# Shaping an antibody Fv against HPr

The target was the bacterial phosphocarrier protein HPr: MVSRIIEITNKSGLHVRPAARLSKAAEHCSSKVEIVYEGTVINAKSLLNIVSKAIAKGTEVELRCTGTNEEEDLEYMAEAFQNLE

The starting Fv, numbered sequentially along each chain, was: VH: DVQLQESGPSLVKPSQTLSLTCSVTGDSLSDFIWSWIRKFPGNRLEYMGYVFTDENIDYNPSLKSRISITRDTSKNQYYLDLNSVTTEDTATYYCANNLFQYWGQGTLVTVSA VL: DIVLTQSPATLSVTPGNSVSLSCRASQSADDFLHWYQQKSHESPRLLIKYVDELASGIPSRFRGRGRGTRFRLSINSVETEDFGMYFCQQLYDDLITFGGGTKLEIK

Modelled complex:
């Protein structure tokens, strides 16, 4: 398992459209992809799981990847977070 | 607030396609994901799938080979097509928003010869 | 798939008394568990979201608790309008599932 702290910088936070982009990116990963927010573990492959917590701009979350390709998947997902609008 | 209304036939013959419409009034950004759920005669609830965009659709794996969920945003309508129905598809069908806060009234569909 | 098992199947109660309903998950749903009420001839109504957050317009006599695999819904001082079916639902897994329900009926 590898992880990284990510600050949510896009204007709208993790509402439906950014969440849809993240869940699609996570589906491309072979790793288990989780977003940890305030002690809650969010399944990043689930659009509904991501939107459920209404995570706002300026929030820090922990991005976790677990699996054979966890280091590559962590970088891929971290880039996906940076490219959110 | 959002209001949802299911419509379609109440009786469908086996092997035909069950087709239902969900009409939506009201509006909010959180209501862009629309789900279908059905309740069988024994009170068992089953999630069927959702649509967000044409590229973001999810189906219950048990239904994946015969279900289609589509939308017409110009009419604020969302559609369910279930192919090759059997009597086991007899249920009350509901549409709901993305976090299941708002549900339609439900429509009973009976599959019978 | 996460299977949700609700117990008891039926619970008889005199109005004014308190009850507790159980929902058990076959694997962790973390805090992604909701409770719904469904009265005869009505649609399901969201009561509690994320284990313990009351939905809009729901009276404070409803309370949820739990995390992971074990969840409970409590109703303090049951009122006559509370009789009906109660369902738990998880949305942690890719496949959303519901419990089999608990019927709350007048004793």
């Amino acid at each position: 398992m590898v992880s990284r702290i990510i600050e949510i910088t896009n204007k709208s936070g993790l509402h439906v459209r950014p969440a849809a982009r993240l869940s699609k990116a996570a589906e491309h990963c072979s790793s288990k992809v989780e977003i940890v927010y305030e002690g809650t573990v969010i399944n990043a492959k689930s659009l509904l799981n991501i939107v459920s917590k209404a995570i706002a701009k300026g929030t820090e979350v922990e991005l976790r990847c677990t699996g054979t390709n966890e280091e590559e998947d962590l970088e891929y997902m971290a880039e996906a977070f940076q490219n959110l609008e | 607030d959002v209001q949802l209304q299911e419509s379609g036939p109440s009786l469908v013959k086996p092997s035909q396609t069950l087709s239902l419409t969900c009409s939506v009034t009201g509006d909010s950004l959180s209501d862009f994901i629309w789900s279908w759920i059905r309740k069988f005669p024994g009170n068992r609830l089953e999630y069927m799938g959702y649509v967000f965009t044409d590229e973001n659709i999810d189906y219950n794996p048990s239904l994946k080979s015969r279900i289609s969920i589509t939308r017409d945003t110009s009419k604020n309508q969302y559609y369910l097509d279930l192919n090759s129905v059997t009597t086991e598809d007899t249920a009350t069908y509901y549409c709901a928003n993305n976090l299941f806060q708002y549900w339609g009234q439900g429509t009973l569909v009976t599959v019978s010869a | 798939d996460i299977v949700l098992t609700q117990s008891p199947a039926t619970l008889s109660v005199t109005p004014g008394n308190s009850v507790s309903l159980s929902c058990r998950a076959s694997q962790s749903a973390d805090d992604f568990l909701h409770w719904y009420q469904q009265k005869s001839h009505e649609s399901p109504r969201l009561l509690i979201k994320y284990v313990d957050e009351l939905a809009s317009g729901i009276p404070s006599r409803f309370r949820g608790r739990g995390r992971g695999t074990r969840f409970r819904l409590s109703i303090n001082s049951v009122e006559t309008e509370d009789f009906g079916m109660y369902f738990c639902q998880q949305l942690y897994d890719d496949l959303i599932t519901f419990g089999g329900g608990t019927k709350l009926e007048i004793k």

All structures here were modeled, and every effect on binding is a prediction drawn from them rather than a measurement.

## VH position 33 and the third CDRs

The first mutant combined I to L at VH position 33 with D to S at VL position 94. I33 had packed against HPr V16, L47 and L48, and D94 had hydrogen-bonded to HPr N43. The mutant was expected to be a weaker binder than the starting baseline. It had no reliable modeled pose, and neither replacement could be singled out.

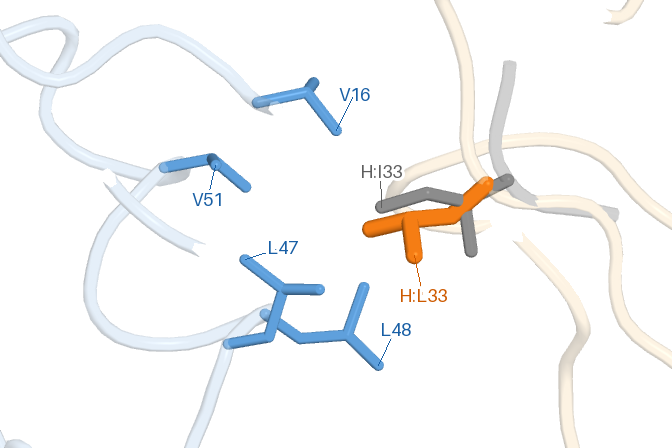
I to L at VH position 33 near HPr V16, L47 and L48, with the old side chain gray, the new one orange and the target blue. The close-ups each come from a single predicted structure, whose polar contacts are dashed; the discussion ignores those that don't recur across predictions.

Next came N to G at VH position 98 and L to I at VL position 91. N98 had grazed HPr L48 and V51, while L91 had packed on L48 and hydrogen-bonded through its backbone to N49. A stronger binder was predicted, and this became the baseline. G98 only brushed L48, and I91 kept just the backbone bond, so the contacts did not explain the gain.

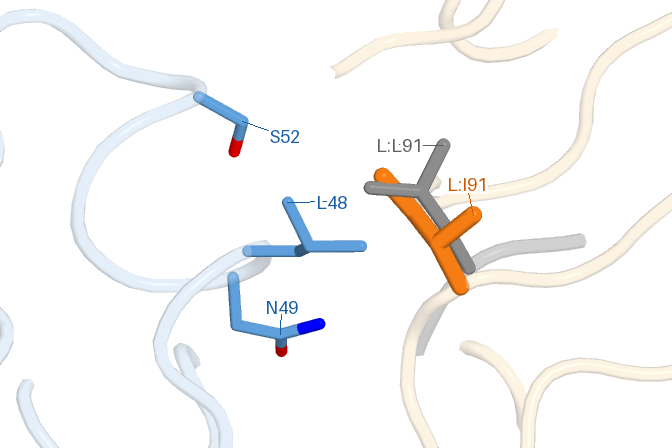
L to I at VL position 91, beside HPr L48 and N49.

The third mutant carried I to R at position 33, E to D at 55 and L to S at 99 in VH, plus D to S at VL position 94. The old residues had touched HPr L47 and L48, K24, S52 and N43, respectively. It was expected to bind far more weakly and lacked a dependable pose. Placing a charge against leucines was one plausible cause.

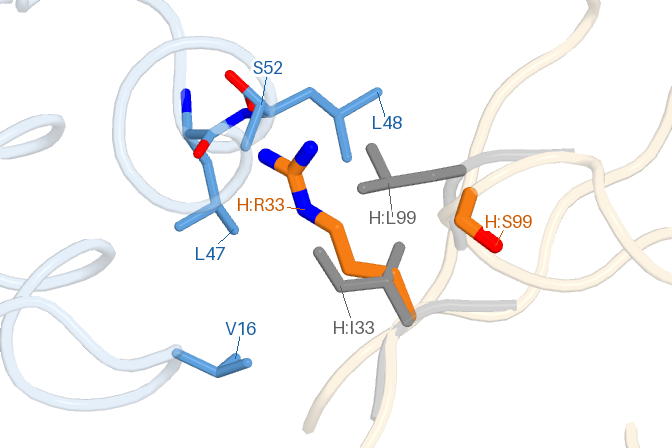
I to R at VH position 33 and L to S at 99, overlaid on the baseline pose near HPr L47, L48 and S52.

I to A at VL position 91 shortened the residue whose backbone bonded to HPr N49. Predicted binding weakened. That bond survived, but VH E55 lost its backbone bond to HPr K24. The larger side chain may have helped hold the Fv in position.

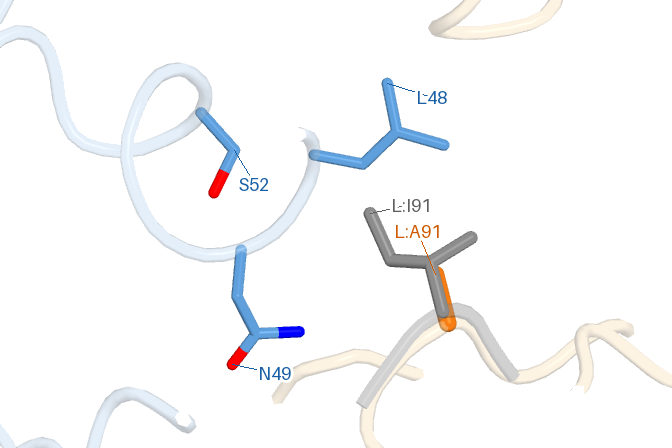
I to A at VL position 91, near HPr L48 and N49.

## The VL loops

Y to N at VL position 50 replaced a CDR2 ring that packed on HPr S52 and hydrogen-bonded to its backbone. The mutant was expected to bind about as well as the baseline, which was kept. The asparagine barely reached S52 and K53, and VL I91 and Y92 lost hydrogen bonds. New packing of VH L99 on HPr V51 perhaps compensated.

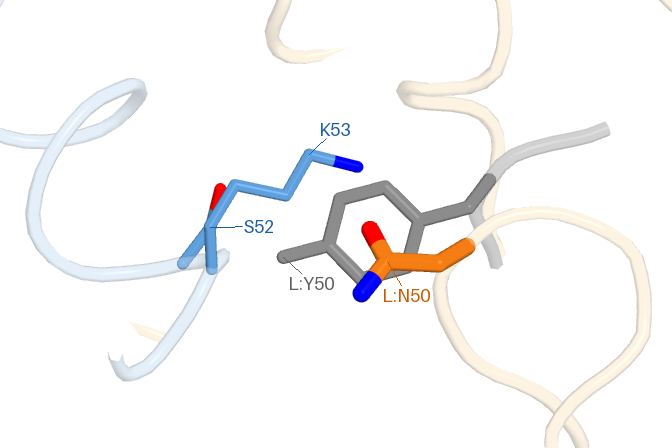
Y to N at VL position 50, beside HPr S52 and K53.

I to W at VL position 96 enlarged a CDR3 residue resting on HPr L48. A much weaker binder was predicted. No convincing pose emerged, suggesting that the indole was too large for this space.

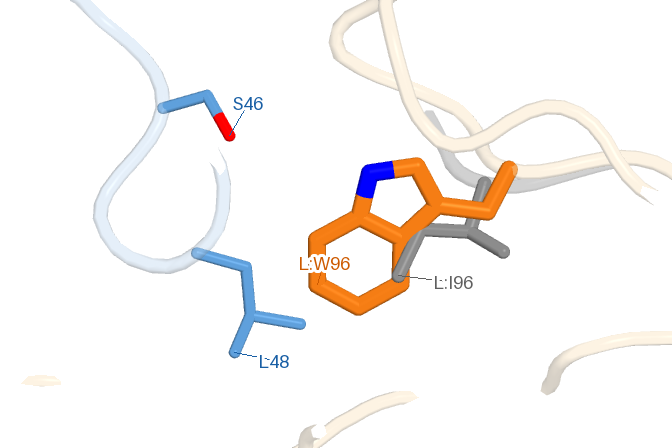
I to W at VL position 96, near HPr S46 and L48.

The seventh mutant joined E to G at position 55 and Q to D at 101 in VH with I to L at 91 and Y to F at 92 in VL. E55 had bonded to HPr K24, I91 to N49, and Y92 to E34, N43 and N49; Q101 had no steady contact. Expected binding fell sharply, and the pose was uncertain. Losing the tyrosine hydroxyl, the likely partner of E34, may have contributed.

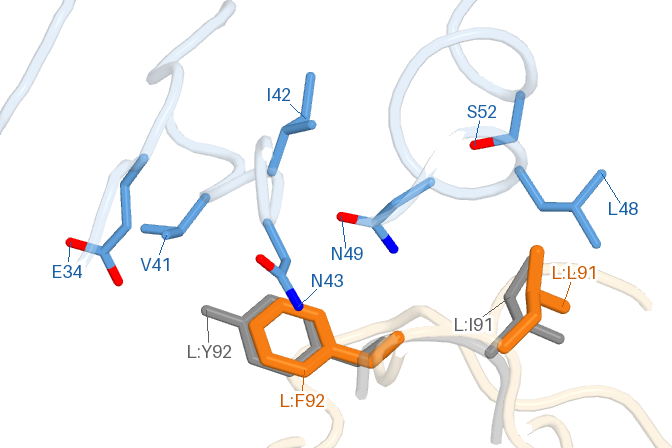
Y to F at VL position 92 and I to L at 91, near HPr E34, N43 and N49.

D to S at VL position 30 altered a CDR1 residue hydrogen-bonded to the backbone of HPr V41. This mutant was expected to be a far stronger binder and became the baseline. S30 kept the bond and also packed on V41. VL Y50 gained packing on HPr K53, although VL R67 lost its bond to the G39 backbone. A small, neutral hydroxyl probably fitted against the strand more easily than a carboxylate, which is costly to strip of water.

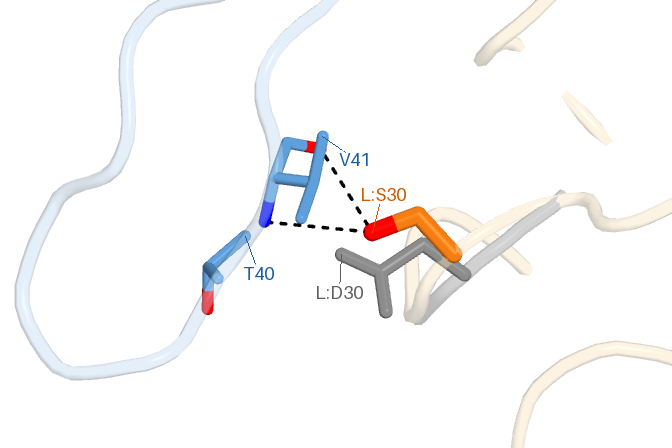
D to S at VL position 30, beside HPr T40 and V41.

## The helix face and the neighboring strand

The ninth mutant made D to N at position 31 and N to Y at 56 in VH, with D to S at 94 and I to V at 96 in VL. D31 had formed a salt bridge with HPr R17, N56 had packed on K24, D94 had bonded to N43, and I96 now only grazed L48. Predicted binding strengthened, and all four replacements entered the baseline.

Y56 covered HPr A20 as well as K24, while N31, S94 and V96 made only glancing contacts. VH F32 gained packing on HPr V16 and V51, and VH F100 on L48. Broader nonpolar contact apparently outweighed the lost salt bridge and the lost bonds from VL D94 and VH E55, though no single replacement could be credited.

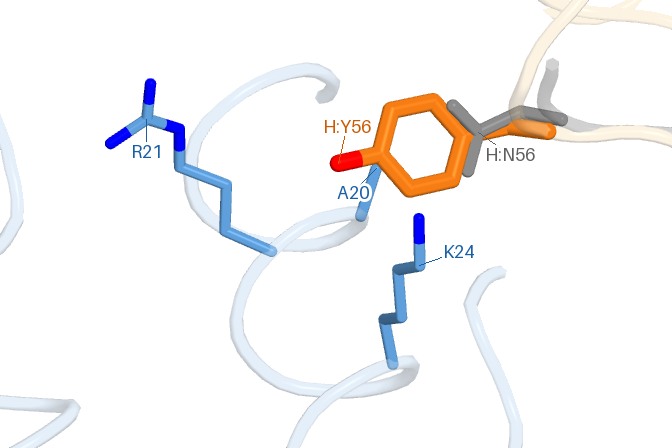
N to Y at VH position 56, near HPr A20, R21 and K24.

F to S at position 32, Y to F at 50 and T to M at 53 in VH were then combined with F to W at VL position 32. The VH residues had met HPr V16 and V51, L47 and L48, and (faintly) R17, respectively; VL F32 had packed on T40, I42, N49 and K53. The result was expected to be a far weaker binder.

S32 lost steady contact, F50 preserved its packing, and M53 packed on R17. W32 reached S52 and bonded to the V41 backbone, but VL S30 and D31 lost their holds on V41 and T40. Disturbance of both CDR1 loops may have been responsible.

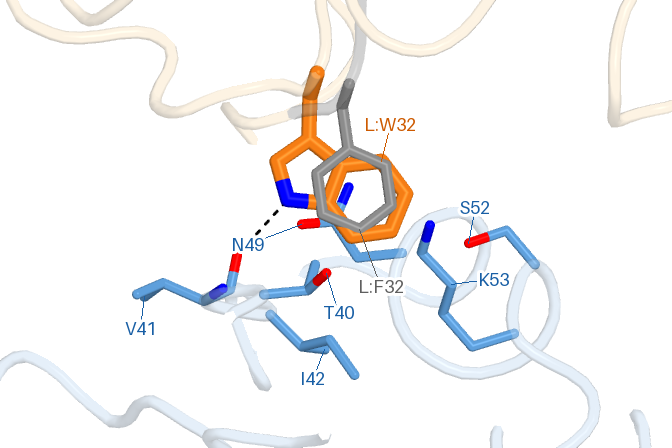
F to W at VL position 32, among HPr T40, V41, I42 and K53.

The following mutant had I to L at position 33 and Y to R at 56 in VH, plus D to S at 31 and F to Y at 32 in VL. I33 had packed on HPr V16, L47 and L48, Y56 on A20 and K24, D31 on T40 with a hydrogen bond, and F32 on T40, I42, N49 and K53. The prediction was for a weaker binder.

R56 gained a salt bridge to HPr E27 and a bond to S23, while Y32 bonded to S52 and the N49 backbone. However, L33 lost V16, S31 barely met T40, and VH F100 left L48. The new polar contacts seemingly did not repay the lost packing.

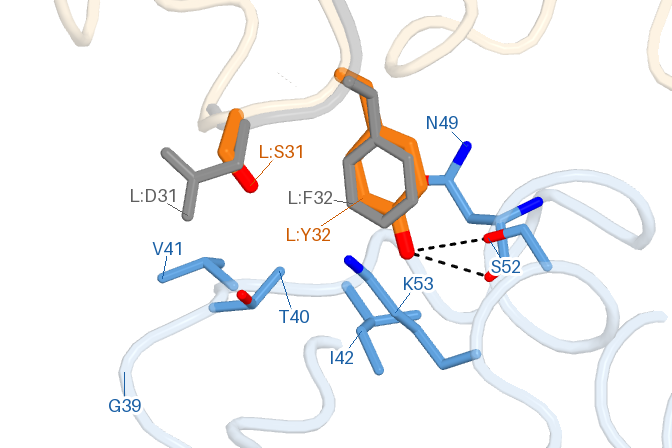
F to Y at VL position 32 and D to S at 31, near HPr T40, N49 and S52.

## The rim and the aromatic contacts

D to T at VL position 52 changed a CDR2 residue with no steady HPr contact. Expected binding was essentially unchanged, and the baseline stood. Threonine made no lasting contact either, which probably explained the indifference.

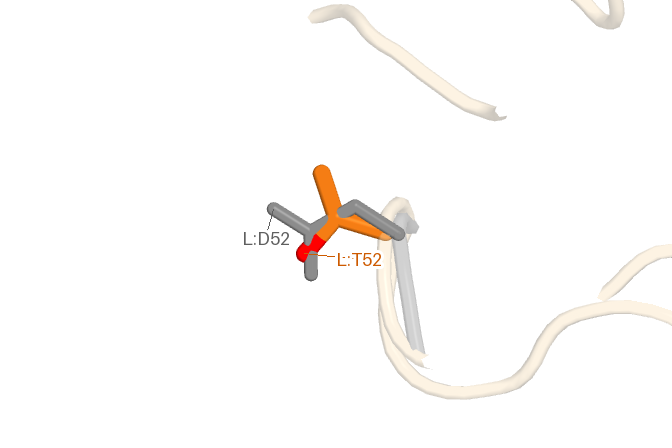
D to T at VL position 52, with no HPr residue close enough to draw.

N to Q at VH position 31 was paired with Y to V at VL position 92. N31 had brushed HPr H15 and V16; Y92 had bonded to E34, N43 and N49 and packed on N43. A far weaker binder was expected. Q31 touched as lightly as before, but V92 retained only the backbone bond to N43, and VH F32 lost V16 and V51. Removing the tyrosine was the likelier cause, though it was not tested alone.

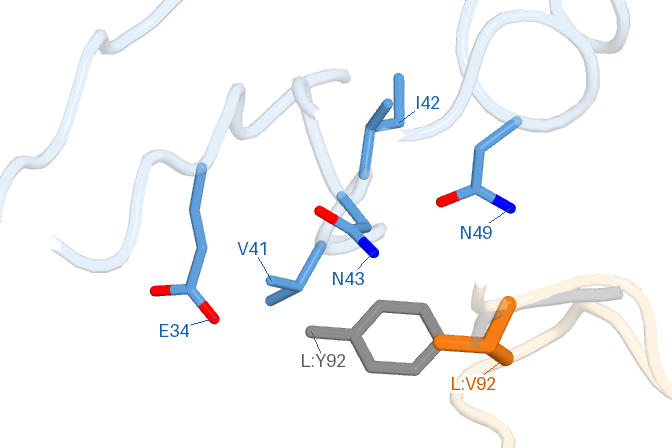
Y to V at VL position 92, near HPr E34, N43 and N49.

Another mutant combined F to L at position 52 and L to N at 99 in VH with D to E at 31 and S to N at 94 in VL. F52 had packed on HPr V16, R17 and A20, L99 on S52 and D31 on T40, while S94 had grazed N43 and K45. Predicted binding dropped steeply.

L52 kept only V16, N99 lost steady contact, and E31 bonded to T40 without packing. VH F32 and I33 also lost packing, and VH R71 approached the like-charged HPr R17. These changes probably outweighed the new contacts of N94 with N43 and K45.

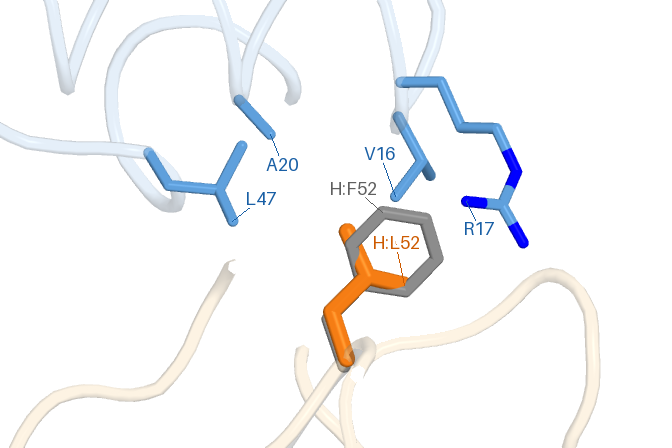
F to L at VH position 52, beside HPr V16, R17 and A20.

F to W at VL position 32 was also tested alone, enlarging the ring that lay on HPr T40, I42, N49 and K53. This was expected to be a weaker binder. Again W32 reached S52 and the V41 backbone while VL S30 and D31 lost their contacts, suggesting that the indole displaced its neighbors. The decline was smaller than in the earlier combination, where the VH replacements probably added to the cost.

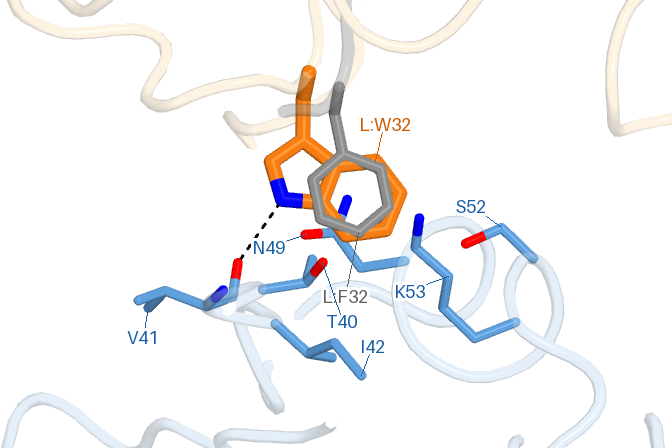
F to W at VL position 32, near HPr T40, V41 and S52.

F to P at VH position 32 removed an aromatic ring from HPr V16 and V51. Predicted binding stayed about level, and the baseline was retained. Proline still packed on V16, so a compact nonpolar residue apparently sufficed.

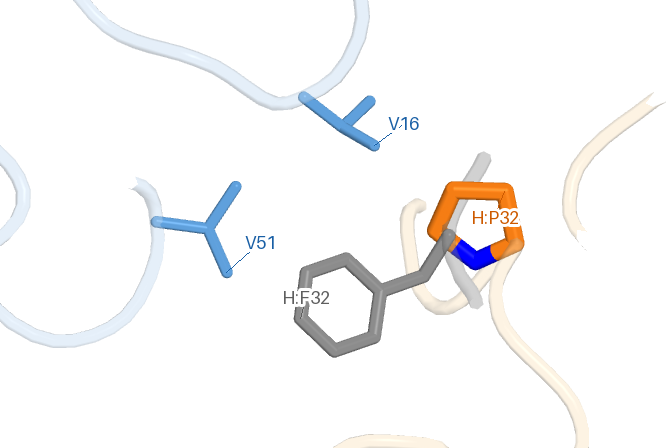
F to P at VH position 32, beside HPr V16 and V51.

## The interface as a whole

The ninth mutant was the best design overall: VH: DVQLQESGPSLVKPSQTLSLTCSVTGDSLSNFIWSWIRKFPGNRLEYMGYVFTDEYIDYNPSLKSRISITRDTSKNQYYLDLNSVTTEDTATYYCANGLFQYWGQGTLVTVSA VL: DIVLTQSPATLSVTPGNSVSLSCRASQSASDFLHWYQQKSHESPRLLIKYVDELASGIPSRFRGRGRGTRFRLSINSVETEDFGMYFCQQIYDSLVTFGGGTKLEIK

It carried VH N31, Y56 and G98 and VL S30, I91, S94 and V96. Its interface was modeled with confidence, and it was expected to be a far stronger binder than the starting Fv.

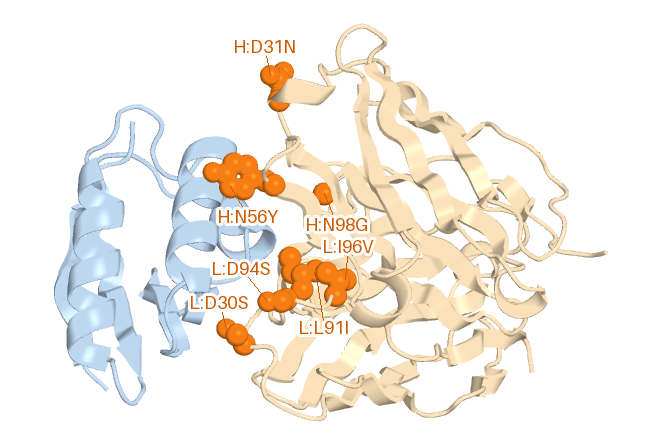
The final complex, with HPr pale blue, the Fv pale orange and side chains that differ from the start as orange spheres.

The predictions favored nonpolar cover for HPr V16, A20, L47 and L48, supplied by VH I33, Y50, F52, Y56 and F100, though evidence for these came from combined replacements. Along the strand from HPr T40 to N43, they favored a small neutral hydrogen-bonding residue at VL 30, phenylalanine at VL 32 and probably tyrosine at VL 92, with isoleucine rather than alanine at VL 91. VL 50, VL 52 and VH 32 each tolerated a replacement.

The models disfavored tryptophan at VL 32 or 96, aspartate at VL 30 and, less certainly, a charge at VH 33. Added polar bonds did not rescue mutants that gave up existing packing.